# Side-chain replacements in a nanobody modelled against Lactococcus ribonuclease P protein

The starting design was a 121-residue nanobody modelled across the β-sheet and an adjacent helix of the ribonuclease P protein component from Lactococcus. All structures and changes in binding described here were computed by a model that assessed predicted interfaces, and none was measured. Residues are numbered sequentially along each chain, without an antibody numbering scheme.

Target sequence: MALKKALRIKKKRDFDNIFSARKSTANKKFIVYEIPSQTTHFRAAVSVSKKIGNAVVRNRIKRLVRHALVPLSSELSQTDFVIICRQGVETLSFEEVQKNLAHVLKVSKIYKKV

Starting design: QWQLVESGGGLVQAGGSLRLSCTASGFTVSTVQMGWYRQTAGNEREWVAFIFPEGLTFYADSVEGRFTISRDNAKNTVYLQMNSLKPEDTAVYYCAADDLIPGGRSERLYWGQGTPVTVSS

Backbone model:
């Protein structure tokens, strides 16, 4: 199901803080910018460029990424992060989204499962 | 080797406009995250704007609605269009690149030498 509203980043100030920290990690499908969260849990935002597709395609990608986060939720550190989708993400199955997302979150050390 | 050269800075009256340019060599600006930062006297560099390879843009709250980041891939150049300038925008403006190498954390930004902007009242 969808990522809970409390776990979503929407405020302009939160994006400003994350990007000002300049801590990024990338793989072939995702870029992640992060800052330690002031909450007791993670918070996330998903960004998809208009270059990747029309509104239907972008909303599908956002939905897939948010759904892929749900099973990881208990194993993510207390981090605010922005997931930026790279070109090519639109061709991925849900399983491929899950794999690539878990990978970039492990490299960033947000996903702390051994 | 990656190089960034800023230009277009100068003196402008409040309410005026200026366009900064950042021309890259050694890499293609559309493949990396490009950004602008500025530094005022006595302060740390502050983030101004980002443009990502896929075309997403983000702006600091202090410049939202007044500044526009863009890129011209044919000229391998990134721009910062600055409108409705205020004396508070007086700073040295720096272009920066984040290489976004897959499979790792970003270890460095590449910086230009800066272009000074002065906004008089």
């Amino acid at each position: 199901m969808a990522l809970k509203k409390a776990l979503r980043i929407k405020k302009k100030r939160d994006f400003d803080n994350i990007f000002s920290a300049r801590k990024s990690t990338a793989n072939k499908k995702f870029i992640v910018y992060e800052i330690p969260s002031q909450t007791t849990h993670f918070r996330a935002a998903v960004s998809v460029s208009k270059k990747i597709g029309n509104a239907v395609v972008r909303n599908r990608i956002k939905r897939l990424v948010r759904h892929a986060l749900v099973p990881l939720s208990s194993e993510l550190s207390q981090t605010d992060f922005v997931i930026i989708c790279r070109q090519g993400v639109e061709t991925l199955s849900f399983e491929e989204v899950q794999k690539n997302l878990a990978h970039v979150l492990k490299v960033s050390k947000i996903y702390k499962k051994v | 080797q990656w190089q960034l050269v800023e230009s277009g800075g100068g003196l402008v009256q409040a309410g005026g406009s200026l366009r900064l340019s950042c021309t890259a060599s050694g890499f293609t600006v559309s493949t990396v995250q490009m950004g602008w930062y500025r530094q005022t006297a006595g302060n740390e560099r502050e983030w101004v704007a980002f443009i990502f390879p896929e075309g997403l843009t983000f702006y600091a709250d202090s410049v939202e609605g007044r500044f526009t980041i863009s890129r011209d891939n044919a000229k391998n150049t990134v721009y910062l269009q600055m409108n409705s300038l205020k004396p508070e925008d007086t700073a040295v403006y720096y272009c920066a690149a984040d290489d976004l190498i897959p499979g790792g954390r970003s270890e460095r930004l590449y910086w230009g030498q800066g272009t000074p902007v002065t906004v008089s009242s």

The binder's CDR2 lay on the sheet, with Phe52 against target Ile31, Tyr33 and Ile84, while binder Trp47, Phe50 and Phe58 gathered around the target's helical Phe19. CDR3 ran along a strand, forming backbone hydrogen bonds with target Ser24 and Ala26. Binder Gln33 and Asp98 hydrogen-bonded to target Tyr33, and framework Glu64 formed a salt bridge with target Lys12.

## T31S

The first candidate, T31S in CDR1, had higher predicted affinity than the start and became the best design so far. Neither threonine nor serine made a persistent contact with the target. The replacement removed a methyl group and kept the hydroxyl, but the contacts did not explain the gain.

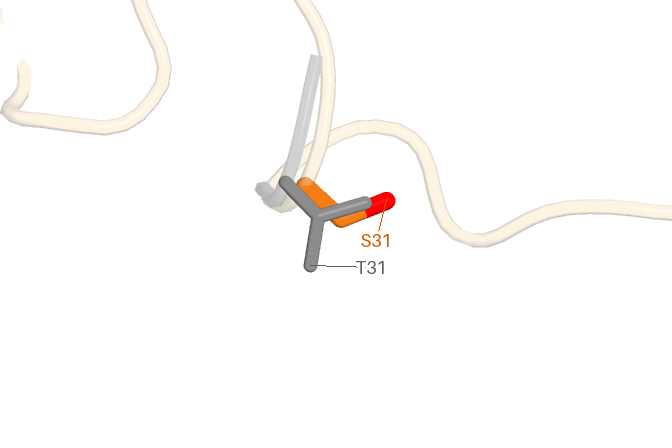
T31S is shown with the old side chain gray and the new one orange; target residues, blue in the close-ups, are too distant to appear here. The close-ups each come from a single predicted structure, whose polar contacts are dashed; the discussion ignores those that don't recur across predictions.

## L56I, A97Q and L109W

Combining L56I in CDR2 with A97Q and L109W in CDR3 made predicted affinity much lower. Binder Leu56 had rested on target Ser47, Val48 and Ser49, and Leu109 on target Arg22, while Ala97 had no lasting contact. The candidate could not be placed reliably. Altered branching or added bulk may have spoiled the fit, but no single replacement could be blamed.

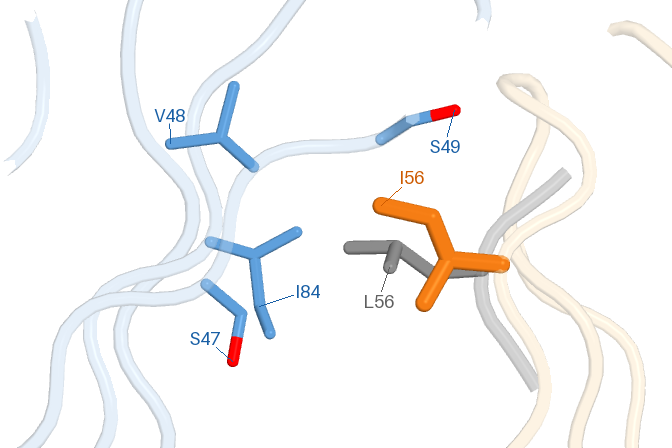
L56I is overlaid on the earlier design's pose beside target Ser47, Val48, Ser49 and Ile84.

## G104M

Predicted affinity was far lower with G104M in CDR3. The glycine had shared a backbone hydrogen bond with target Ala26, whereas the methionine variant had no dependable binding orientation. A long hydrophobic side chain may have disturbed the loop's approach to this strand.

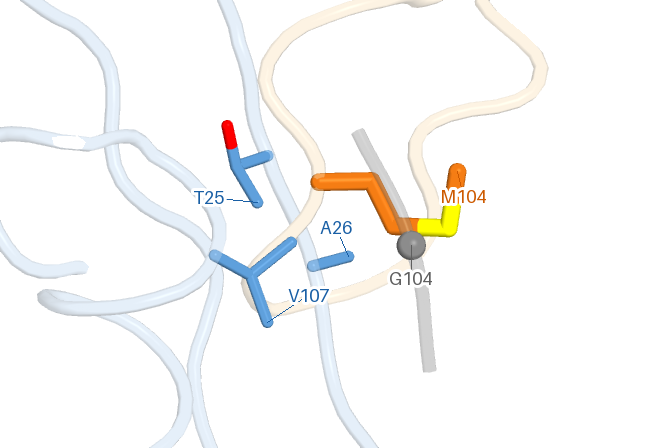
G104M is superimposed on the earlier pose near target Thr25, Ala26 and Val107.

## L100I

The CDR3 replacement L100I gave higher predicted affinity and was carried forward with T31S. Both isomers lay against target Ile31, but the binder shifted. Its Tyr37 left target Arg22 to contact Phe19 and hydrogen-bond to that residue's backbone, and its Glu46 gained a salt bridge with target Lys12. Binder Gln33 lost its bond to target Tyr33, and Trp47 its contact with target Asp16. The benefit plausibly came from this repositioning, since the local contact was unchanged.

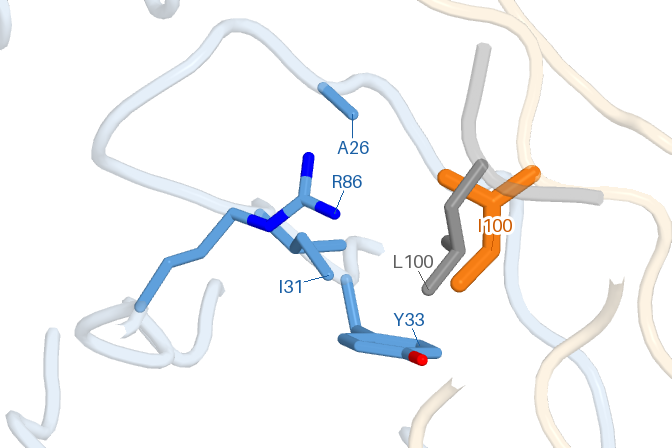
L100I is shown with target Ala26, Ile31, Tyr33 and Arg86.

## R108Y

With R108Y in CDR3, predicted affinity was much lower than for the best design so far. Neither residue consistently touched the target, yet the binder adopted a different pose. Exchanging a flexible cation for an aromatic ring may have altered the loop, although no direct contact accounted for the loss.

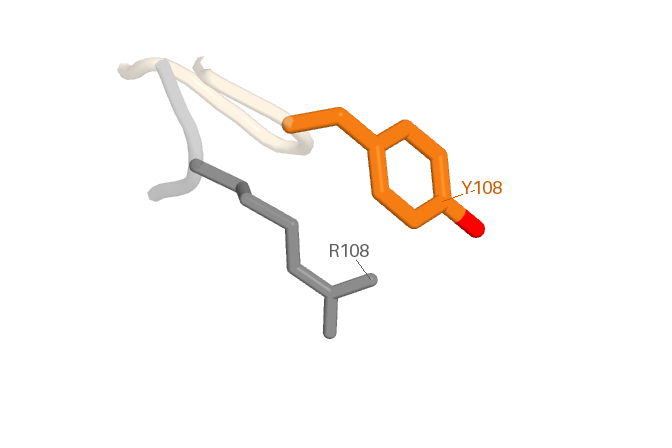
R108Y is shown with the old binder laid onto the new pose and no target residue near enough to draw.

## Y59V

The candidate carrying Y59V in CDR2 had far lower predicted affinity. Tyr59 made no stable target contact in the best design so far, while valine formed a backbone hydrogen bond with target Lys12. The binder shifted, recovering the contacts of its Gln33 with target Tyr33 and its Trp47 with target Asp16, but losing those of its Tyr37 with Phe19 and its Glu46 with Lys12. In this background, the exchange appeared unfavorable.

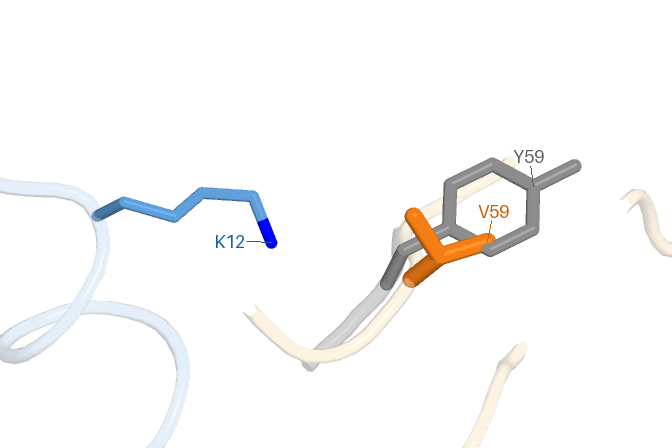
Y59V is shown beside target Lys12, with the old binder laid onto the new pose.

## G55L

Introducing G55L into CDR2 left predicted affinity much lower. The glycine's backbone hydrogen bond to target Lys51 disappeared, and leucine supplied no lasting contact in return. Binder Asp98 also lost its salt bridge with target Arg22. Glycine permits backbone angles that leucine disfavors, which may have mattered in this loop.

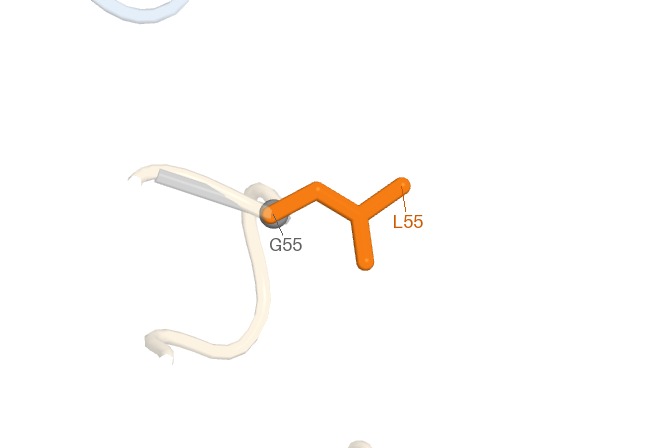
G55L is shown with the old binder aligned to the new pose and no target residue within drawing range.

## G104Q

For G104Q in CDR3, predicted affinity was far lower. Like glycine, glutamine only grazed target Ser24, Thr25, Ala26 and Val107. The pose shifted, bringing binder Trp47 against target Asp16 and Ser20, moving binder Tyr37 from target Phe19 to Arg22, and breaking the salt bridge from binder Glu46 to target Lys12. The penalty therefore seemed to arise across the wider interface.

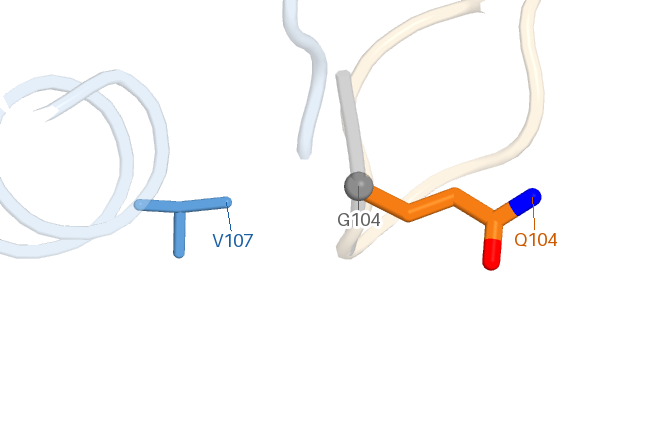
G104Q is shown next to target Val107.

## T57N, F58H and R105N

Together, T57N and F58H in CDR2 and R105N in CDR3 produced much lower predicted affinity. Binder Thr57 had made a backbone hydrogen bond with target Ser49, and Phe58 had covered target Ser47 to Ser49 and Ile84. Binder Arg105 had paired with target Glu34, despite lying near the target's Lys23 and Lys109. No reliable pose emerged. Losing hydrophobic surface and a salt bridge may have outweighed any relief of charge repulsion.

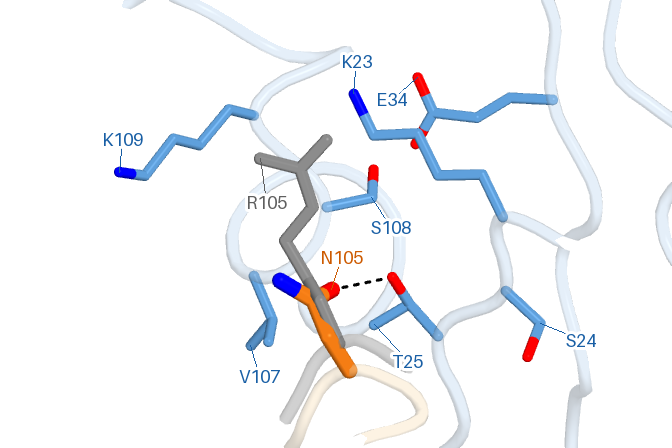
R105N is shown among target residues including Lys23, Thr25, Glu34, Ser108 and Lys109.

## E54D, L56Y and G104Y

Predicted affinity was far lower when E54D and L56Y in CDR2 accompanied G104Y in CDR3. Binder Glu54 had formed a salt bridge with target Arg86, Leu56 had nestled among target Ser49, Ile52, Arg86 and Gln87, and Gly104 had only brushed the target. The new arrangement was too uncertain to interpret. A shorter acid and two added rings could each have impaired the fit, but their effects were not separated.

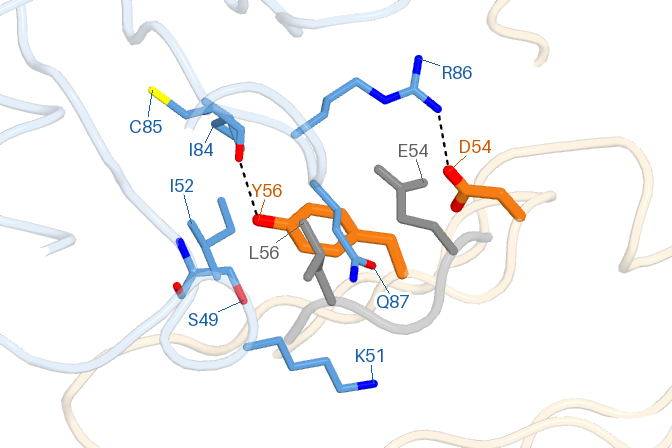
L56Y and E54D are shown with target residues including Ser49, Ile52, Arg86 and Gln87.

## D98E

The replacement D98E in CDR3 resulted in much lower predicted affinity. Glutamate retained aspartate's salt bridge with target Arg22 and hydrogen bond to target Ser24. However, the binder moved: its Phe58 reached target Phe19, while its Tyr37 lost Phe19 and its Glu46 lost target Lys12. Keeping the same partners with an extra methylene group may have displaced the rest of the interface.

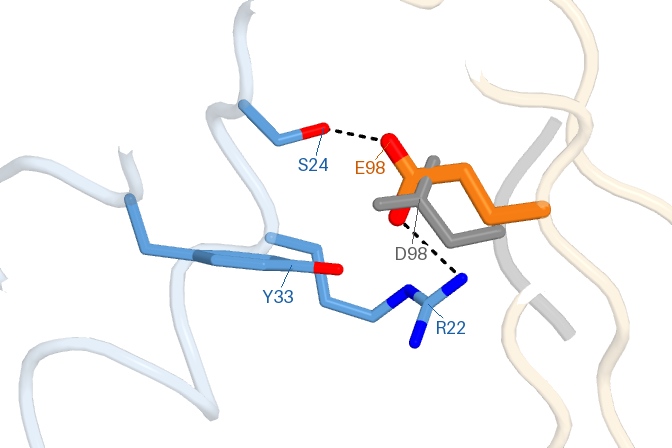
D98E is shown with target Arg22, Ser24 and Tyr33.

## F58Y, R105Y and L109I

A candidate combining F58Y in CDR2 with R105Y and L109I in CDR3 had far lower predicted affinity. The replacements added a hydroxyl to the ring beside target Ile84, removed the charge paired with target Glu34, and reshaped the side chain against target Arg22. Any of these could have contributed, and the model offered no trustworthy placement from which to judge.

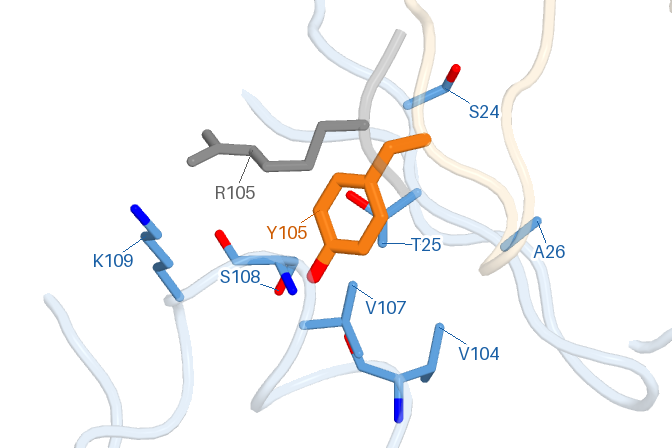
R105Y is overlaid on the earlier pose near target residues including Thr25, Ser108 and Lys109.

## T57E

Much lower predicted affinity followed T57E in CDR2. Threonine's backbone hydrogen bond with target Ser49 gave way to one with Ser47, and glutamate formed a salt bridge with target Lys50. Although an acid suited this basic neighborhood, the pairing occurred in a different pose, which presumably fitted less well overall.

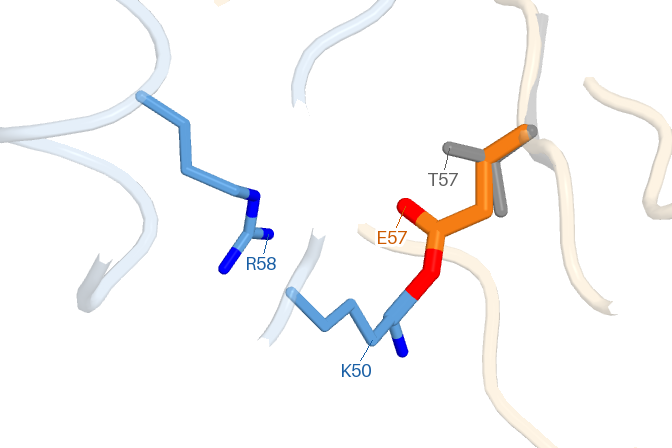
T57E is shown with target Lys50 and Arg58, with the old binder laid onto the new pose.

## Y59V, I100L and G104Q

With Y59V in CDR2 and I100L and G104Q in CDR3, predicted affinity was higher, and this candidate became the best design so far. The restored Leu100 kept the contact with target Ile31. Binder Val59 lightly touched target Asp16, where tyrosine had lacked a regular partner, and Gln104, like glycine, skimmed target Thr25, Ala26 and Val107.

The binder shifted, and its Gln33, Tyr37 and Trp47 regained target Tyr33, Arg22 and Asp16, respectively, at the expense of the Tyr37 contacts with target Phe19 and the Glu46 salt bridge. Y59V and G104Q had each been strongly unfavorable alongside Ile100, so their effects evidently depended on each other, on residue 100, or on both.

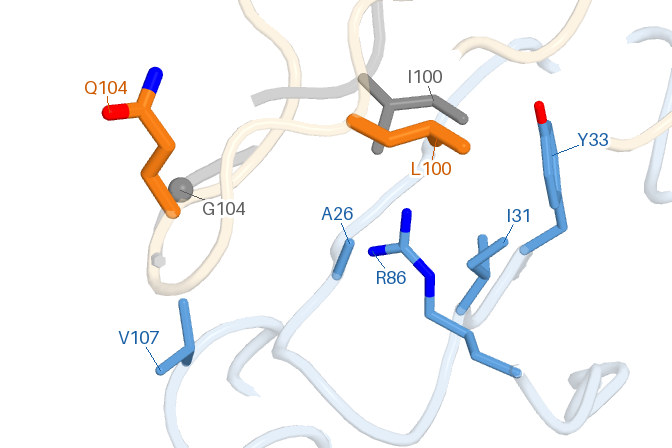
I100L and G104Q are shown with target Ala26, Ile31, Tyr33, Arg86 and Val107.

## F52Y, F58V and D98W

The set of F52Y and F58V in CDR2 and D98W in CDR3 made predicted affinity much lower. Binder Phe52 had covered target Ile31, Tyr33 and Ile84, Phe58 had met target Phe15 and Phe19, and Asp98 had hydrogen-bonded to target Ser24. The candidate's position remained uncertain. Disturbing two hydrophobic contacts while putting a bulky ring at a polar site probably contributed, in unknown proportions.

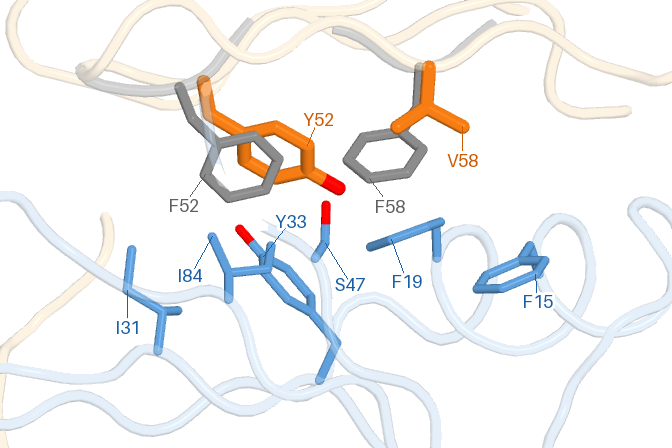
F52Y and F58V are shown with target Phe15, Phe19, Ile31, Tyr33, Ser47 and Ile84.

## Q33Y, F50L and F52I

Predicted affinity was far lower for Q33Y in CDR1 combined with F50L and F52I in CDR2. Binder Gln33 had hydrogen-bonded to target Tyr33, while the two phenylalanines had together spanned target Phe19, Ile31, Tyr33 and Ile84. No convincing complex was predicted. Smaller aliphatic side chains may have covered this surface poorly, or the added tyrosine may have crowded it.

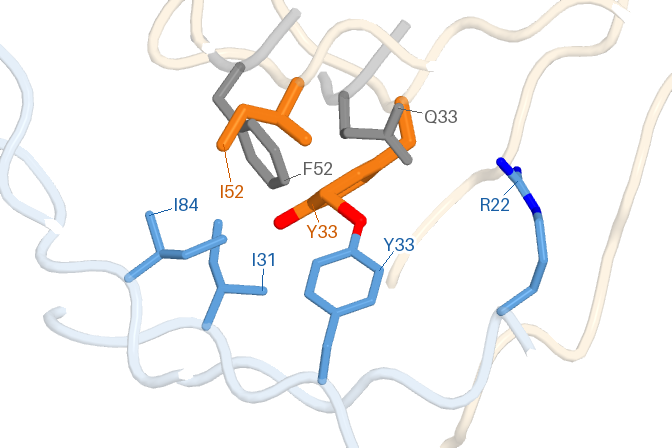
F52I and Q33Y are shown with target Arg22, Ile31, Tyr33 and Ile84.

## The final design and the target's preferences

The best design overall carried T31S, Y59V and G104Q relative to the start, with leucine again at position 100. Its predicted affinity was much higher than that of the starting design, and its interface was modelled with confidence.

Final design: QWQLVESGGGLVQAGGSLRLSCTASGFTVSSVQMGWYRQTAGNEREWVAFIFPEGLTFVADSVEGRFTISRDNAKNTVYLQMNSLKPEDTAVYYCAADDLIPGQRSERLYWGQGTPVTVSS

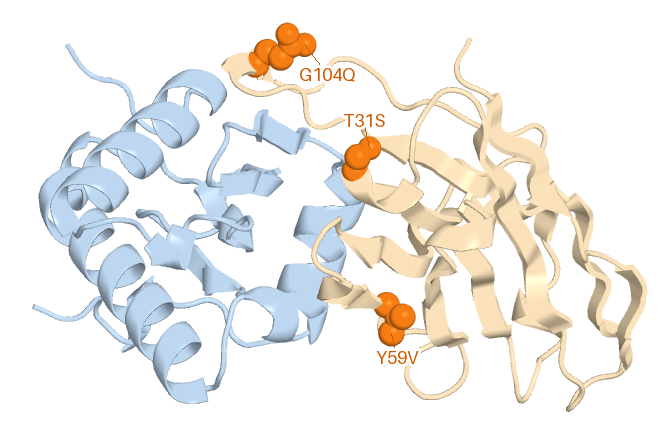
The final complex is shown with the target pale blue, the binder pale orange and the side chains that differ from the start as orange spheres.

The predictions favored an aromatic center, with binder Trp47, Phe50 and Phe58 around target Phe19, and Phe52 over target Ile31, Tyr33 and Ile84. Leucines at binder positions 56 and 100 flanked this patch, against target Ile84 and Ile31. Support for the aromatic residues came from contacts and combined replacements, so none was shown to be individually essential.

Around this center, the favored binder offered polar partners: Gln33 for target Tyr33, the short acid Asp98 for target Ser24, Glu64 for target Lys12 and Arg105 for target Glu34. Its Gly103 and Ser106 paired through their backbones with target Ala26 and Ser24.

In the backgrounds tested, the predictions disfavored leucine in place of binder Gly55, glutamate at 57 or 98, methionine at 104 and tyrosine at 108. They favored serine at 31, and favored Val59 and Gln104 only together and alongside Leu100, so these peripheral side chains were best chosen as a set.